Interface mutations in a minibinder against an archaeal cytidyltransferase-like protein

The target was a cytidyltransferase-like domain-containing protein from Archaea, and the sequence used may represent one domain of it.

Target sequence: MSIPKRIGYLAGVFDYCHKGHINIIKKSLKKCDQLVLAVVSDNYANQYKNQKIKHNENKRVSMIKNLDLEIEIVIVDNNEHRPFYEKYGVTHIFHGTDWEKEPYIDFMGRETIEKREIDVVMLPHTPNISSTKIRESEQKHGKNENCTRS

Starting minibinder, 65 residues: DADLRERFRFHLAMAMHNGHKTKRRDGVAAARAYLREQLKQARQQGFPQEDLDEFKASAERVLRE

Computed backbone of the complex, before any changes:
């Protein structure tokens, strides 16, 4: 008996590709057979995070590729994820619990998610490790740093 | 038209999420400035007045909490 293939989708800016990013990517991989990692384009990244982004999309993608994980990487612009759901046959959307589930479904395309019966799975991730924390640490001269925590 | 409504939902969800985050990190004055800018951008995208009214109401809830 064949089990239907689970195609996961995880979106983010992934600036710095820090340990928190690596952890949620690995958690997602444990819950699907194939993972599509959607990297937010330079064009949309500032609006998406309301923060200054250090690395351009090519650098961010390169850092992810250096993890040498079995993932498919796509660039998403203008929050347009829906064509990728169809293209890859996405069955699961993953995200960290820094978003509430229902608003995240609205953000990711509720009509398409419901029509395609995509399962949205919120994953706990390591608190206090984020691109925001790294940028703040880089800007705060002379503070005893605790650069990575997980 | 249906696409415009869905794009408003993207904008609203993003703005309220980042509004809460900005409030926690930088305080209510910073969150208000952020949400005012996001309302301006929503107007520039041509969302209908009903959507803009929903945005304003949602923003006030974020700032009040």
């Amino acid at each position: 008996m064949s089990i239907p293939k689970r195609i996961g989708y995880l979106a983010g800016v992934f600036d710095y590709c820090h340990k928190g990013h690596i952890n949620i990517i690995k958690k997602s991989l444990k819950k699907c057979d194939q993972l599509v990692l959607a990297v937010v384009s330079d064009n949309y990244a500032n609006q998406y995070k309301n923060q200054k982004i250090k690395h351009n999309e090519n650098k961010r993608v390169s850092m992810i590729k250096n993890l040498d994980l079995e993932i498919e990487i796509v660039i998403v612009d203008n929050n347009e994820h829906r064509p990728f759901y169809e293209k890859y046959g996405v069955t699961h959307i993953f995200h960290g619990t820094d978003w509430e589930k229902e608003p995240y479904i609205d953000f990711m395309g509720r009509e398409t998610i419901e029509k395609r019966e995509i399962d949205v799975v919120m994953l706990p991730h390591t608190p206090n490790i984020s691109s925001t924390k790294i940028r703040e640490s880089e800007q705060k001269h002379g503070k005893n740093e605790n650069c990575t925590r997980s | 038209d249906a696409d415009l409504r869905e794009r408003f939902r993207f904008h609203l969800a993003m703005a309220m999420h980042n509004g809460h985050k900005t409030k926690r990190r930088d305080g209510v004055a910073a969150a208000r400035a952020y949400l005012r800018e996001q309302l301006k951008q929503a107007r520039q995208q041509g969302f209908p007045q009903e959507d803009l009214d929903e945005f304003k109401a949602s923003a006030e809830r974020v700032l009040r909490e």

The target site combined helices and loops. It offered the aromatic residues Y48, W99 and F107, the amides Q47, N50 and N78, and the charged residues E80, R82, D106 and E111. The binder faced it mainly with helix 1, with further contacts from helix 2. Each mutant was made from the running best, initially the starting design, and compared with it. Structures and outcomes alike came from prediction, and nothing was measured.

1. The A13E mutant ranked far lower than the starting design. In helix 1, the binder's A13 had rested against target D106 and F107, and with glutamate there the binder could not be placed reliably. A methyl group probably suited this close approach, whereas a longer, acidic side chain would crowd the ring and repel the aspartate.

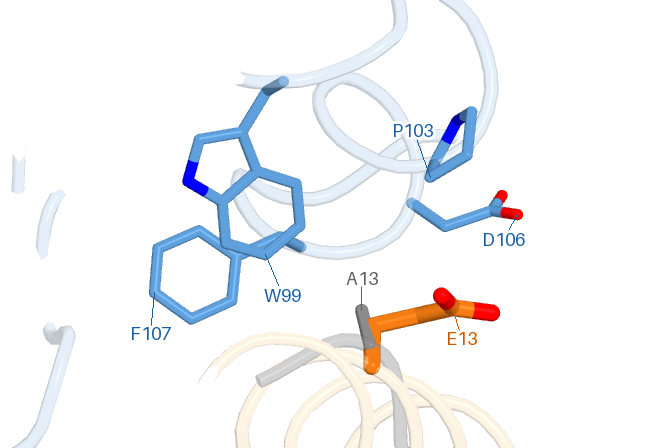
The A13E mutation, with the old side chain in gray, the new one in orange, and target W99, P103, D106 and F107 in blue. These views use one predicted model apiece and draw its polar contacts as dashes; the text goes by what most predictions agree on, which may be fewer bonds.

2. Combining F10H and H17N in helix 1 lowered the rank sharply. The binder's F10 had packed against target R82, F107 and G109, while its H17 lay against target W99 and hydrogen-bonded to it. The mutant gave no dependable model of the complex. One position became more polar and the other lost its ring, but this pair could not show which mattered.

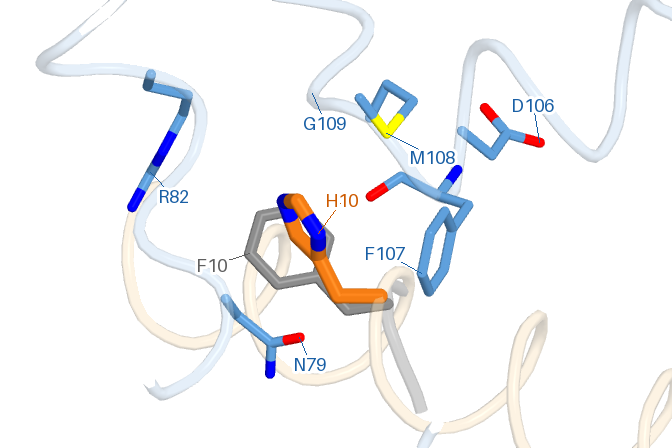
F10H beside target R82, F107 and G109.

3. With N18D, also in helix 1, the design ranked much lower. The binder's N18 had touched target N50 and hydrogen-bonded to the backbone of target Y48, and the mutant's placement was uncertain. Aspartate matches asparagine in size but has no side-chain hydrogen to donate, so the amide may have been needed to pair with a backbone carbonyl.

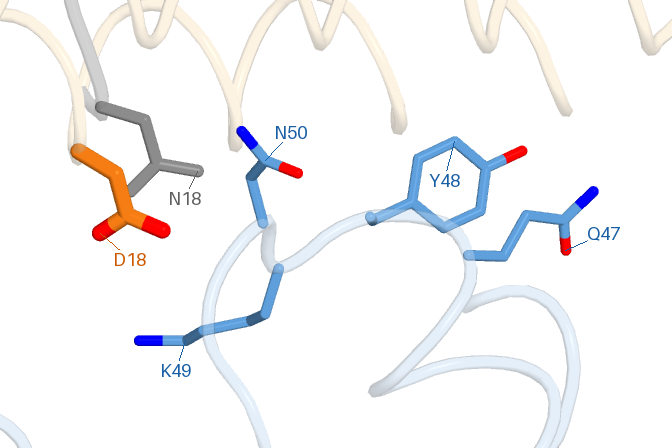
N18D with target Q47, Y48, K49 and N50.

4. M14T likewise ranked far below the running best. From helix 1, the binder's M14 had reached target Q47 and F107, but no reliable arrangement emerged with threonine. Short, polar and branched at the β-carbon, threonine probably filled that space poorly and was less favorable to the helix.

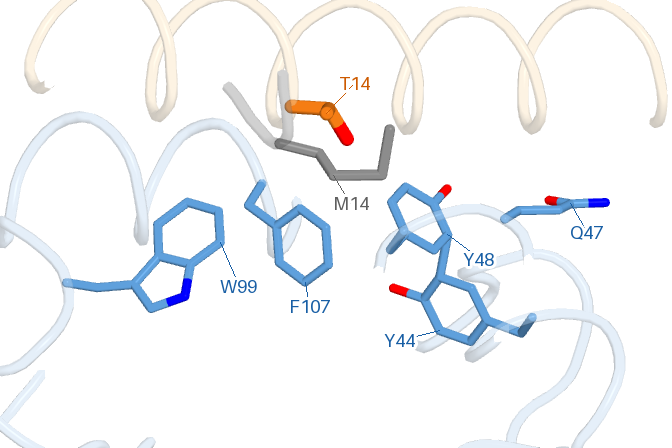
M14T near target Q47, Y48, W99 and F107.

5. On its own, H17N brought a large fall in rank. The imidazole of binder H17 had supplied both packing and a hydrogen bond to target W99, and without it the complex was not confidently modelled. Asparagine can form hydrogen bonds but presumably lacked the reach and flat surface required. This mutation was enough to account for mutant 2, leaving the effect of F10H unknown.

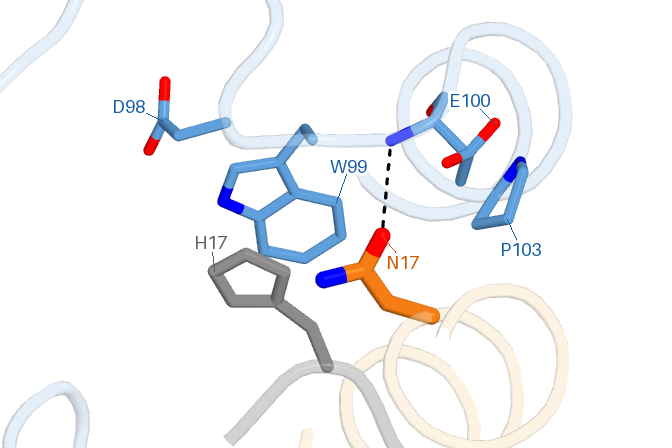
H17N next to target D98, W99 and P103.

6. The helix 1 double mutant E6N and M14Q ranked far lower. Binder E6 had formed a salt bridge with target R82, which a neutral asparagine could not preserve, while glutamine brought a polar amide to the position facing target F107. No trustworthy placement was obtained, and either change could have been responsible.

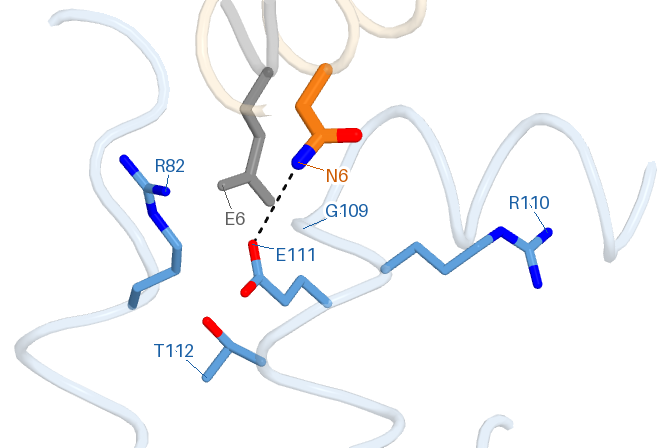
E6N with target R82, G109 and E111.

7. M14Q alone also ranked far lower, again leaving the binder's position unresolved. Glutamine is about as long as methionine, so the result suggested that the surface around target F107 called for nonpolar character as well as reach, consistent with M14T. It also meant that mutant 6 gave no separate verdict on E6N.

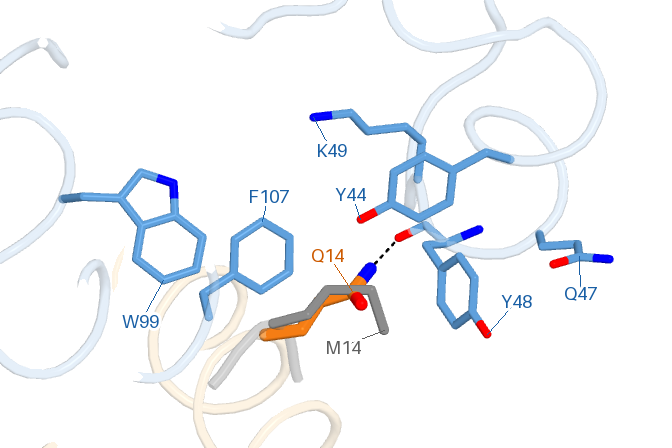
M14Q among target Y44, Q47, Y48, W99 and F107.

8. The F10M mutant ranked far higher and became the running best. Binder M10 met the same target residues as the phenylalanine had: R82, F107 and G109. One helical turn away, binder E6 gained packing against target G109 and E111 and a hydrogen bond to the E111 backbone. A flexible, nonpolar chain may have fitted better than a rigid ring, letting this end of helix 1 settle against the target.

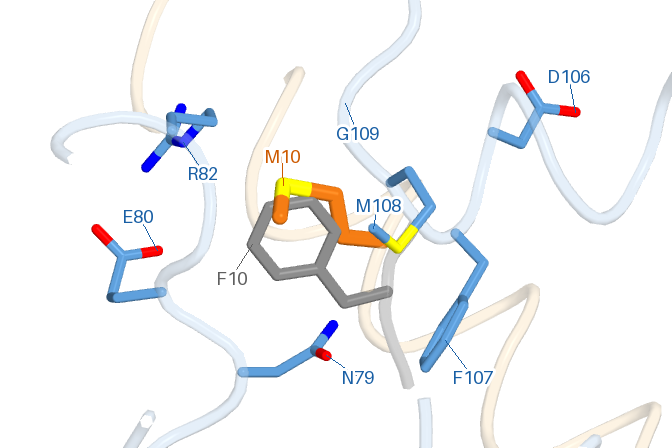
F10M alongside target R82, F107, M108 and G109.

9. Adding M14L in helix 1 and Q41I in helix 2 raised the rank, and both were carried forward with F10M. In the running best, binder M14 had contacted target Y48 and F107, and leucine kept both while adding W99. Binder Q41 had only grazed target Q47 and Y48, whereas isoleucine packed against them. Elsewhere, binder E6 and M10 gained contact with target T112 and M108, respectively. Both mutations plausibly improved the nonpolar fit to the aromatic rings, although neither was tested alone.

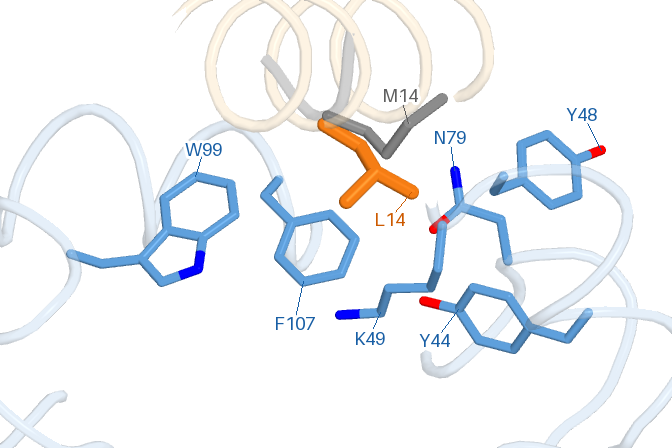
M14L with target Y48, W99 and F107.

10. R25H left the rank essentially unchanged and was not retained. The binder's R25, in helix 1, had hydrogen-bonded to the backbone of target N50, while histidine made no consistent contact with the target. That bond apparently contributed little, as is common for long, flexible side chains near solvent.

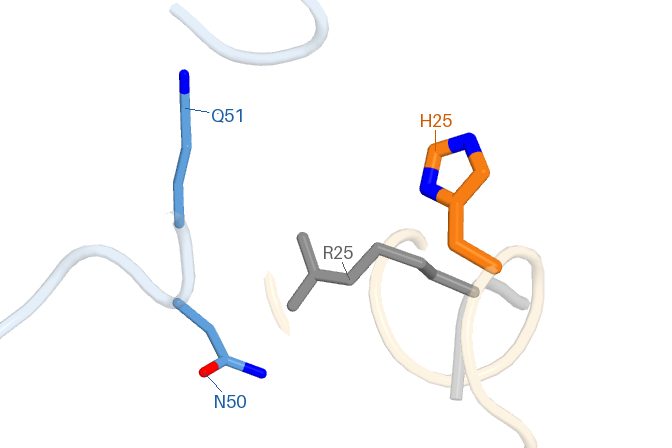
R25H near target N50 and Q51.

11. R7Y, in helix 1, ranked much lower than the running best. Binder R7 had formed a salt bridge with target E80, despite lying near the positive R82. Tyrosine instead lay against target N78 and hydrogen-bonded to its backbone. The salt bridge from binder D3 to target R82 gave way to a backbone hydrogen bond, binder H11 lost its packing against target Y48, and binder R25 lost its bond to target N50. The new contacts seemingly could not make up for the lost charge pairs.

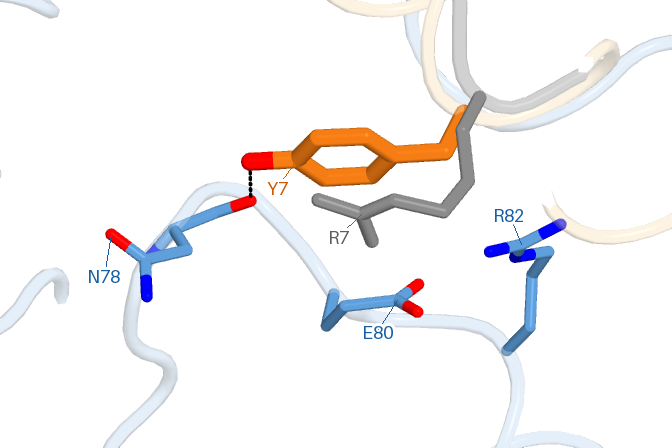
R7Y beside target N78, E80 and R82.

12. Together, R9E and H11W in helix 1 produced a steep drop in rank. Binder position 9 only brushed target D106 with either side chain. Binder H11 had rested on target Y48, but tryptophan made only glancing contact with Q47 and N79. Binder Y34 and Q38 lost their hydrogen bonds to the backbone of target Y48 and Q47, respectively, although binder N18 gained one to the Q47 backbone. The bulky indole may have disturbed helix 2, or the glutamate may have been repelled by D106; the two effects were not separated.

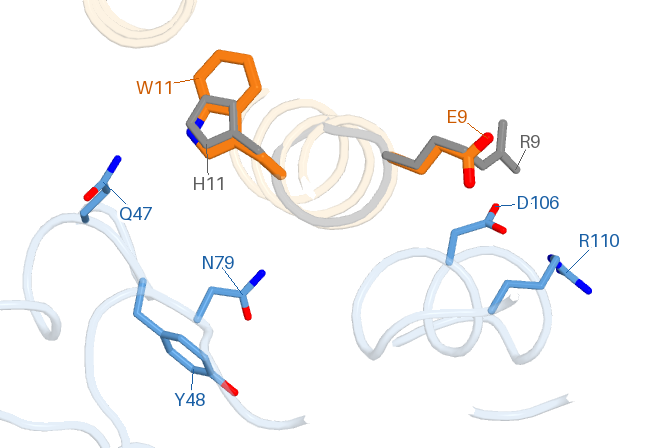
H11W and R9E with target Q47, Y48, N79 and D106.

13. The mutant carrying M10G and H11Y ranked far lower. Binder M10 had packed against target R82, F107, M108 and G109, while glycine scarcely reached N79, D106 and F107. Tyrosine at binder position 11 preserved the contact with target Y48. Glycine, which removes the side chain and tends to destabilize helices, was therefore the likelier cause, though no single mutant confirmed this.

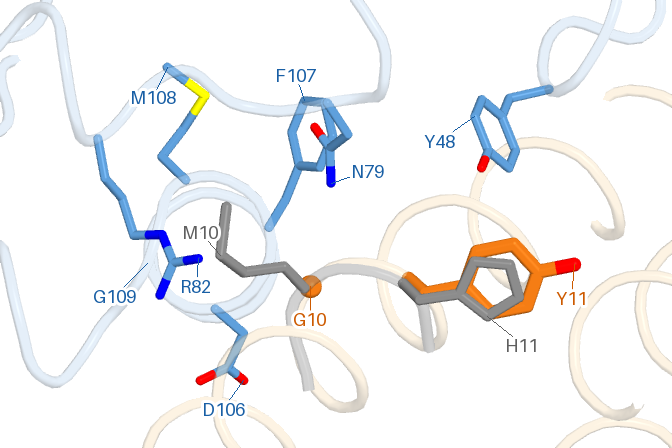
M10G and H11Y near target Y48, R82, F107, M108 and G109.

14. With R9N, the design ranked about level with the running best, which was kept. Arginine at this helix 1 position had made only marginal contact with target D106, and asparagine merely skirted D106 and E111. The positive charge thus seemed dispensable, although this did not establish whether the negative charge in mutant 12 was tolerated.

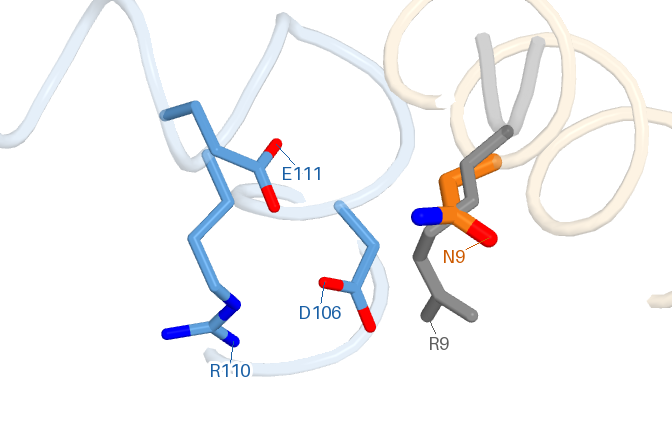
R9N with target D106, R110 and E111.

15. E6F moved the design far down the ranking. Binder E6 had packed against target R82, G109, E111 and T112, formed a salt bridge with R82, and hydrogen-bonded to the T112 side chain and the backbone of E111 and T112. Phenylalanine kept only the packing against R82 and G109. The binder shifted, and its M10 lost contact with target R82, M108 and G109. Binder R5 gained a salt bridge to target E111 and binder R9 settled against target D106, but binder D3 approached the like-charged target E80. The carboxylate had probably held helix 1 in register, despite the nearby negative charge of E111.

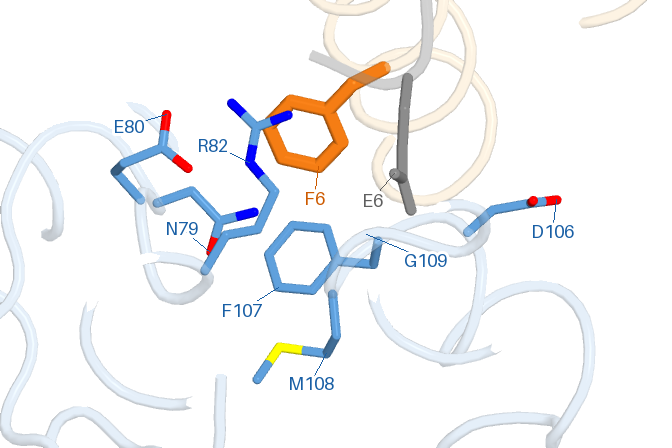
E6F alongside target E80, R82, M108 and G109.

16. Pairing E6F with L14I also ranked far lower. Binder L14 had nestled against target Y48, W99 and F107, and this mutant yielded no reliable complex. The β-branched isoleucine may have fitted those rings less well, but E6F had already caused a large drop alone, so the cost of L14I remained uncertain.

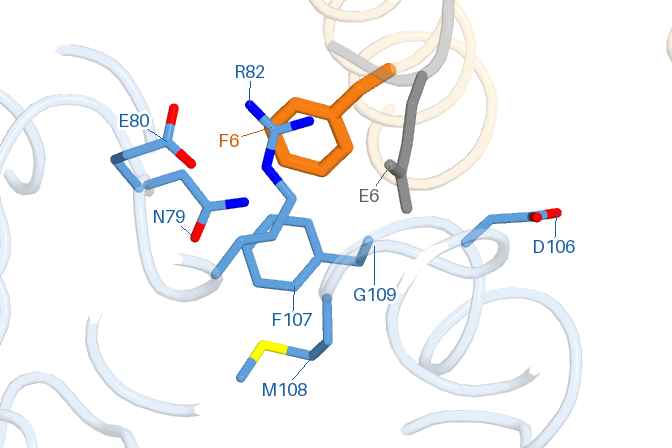
E6F near target R82, F107 and G109.

The best design overall was mutant 9, which carried F10M, M14L and Q41I. It ranked far higher than the starting design, and its interface was predicted with confidence.

Final sequence: DADLRERFRMHLALAMHNGHKTKRRDGVAAARAYLREQLKIARQQGFPQEDLDEFKASAERVLRE

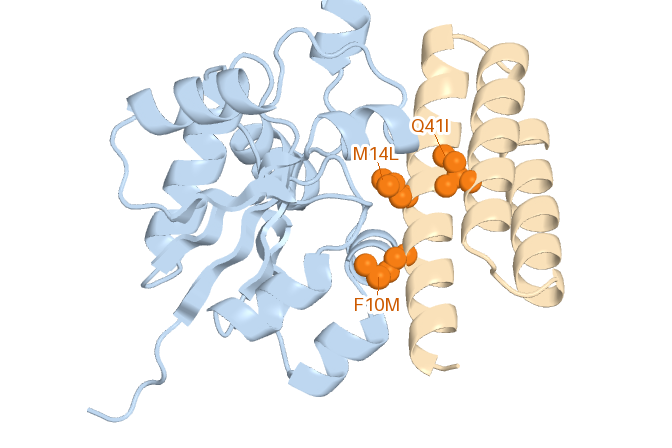
The final complex, with the target in pale blue, the binder in pale orange, and the side chains that differ from the start as orange spheres.

Against this target, the predictions favored a nonpolar center on binder helix 1: a flexible methionine at position 10 against target R82 and F107 to G109, a small alanine at 13 beside target D106 and F107, and leucine at 14 among target Y48, W99 and F107. That leucine was favored jointly with isoleucine at 41, through which helix 2 covered target Q47 and Y48. Around this center, they favored specific polar partners on the binder: glutamate at 6 for target R82, T112 and the adjacent backbone, arginine at 7 for target E80, histidine at 17 for target W99, and asparagine at 18 for the backbone of target Y48. Binder positions 9 and 25 each tolerated a replacement for arginine.

Predicted binding suffered with acidic residues at binder positions 13 or 18, polar residues at 14, asparagine at 17, and aromatic rings in place of the charges at 6 or 7. Glycine at 10 and tryptophan at 11 also appeared unfavorable, though only on the evidence of double mutants.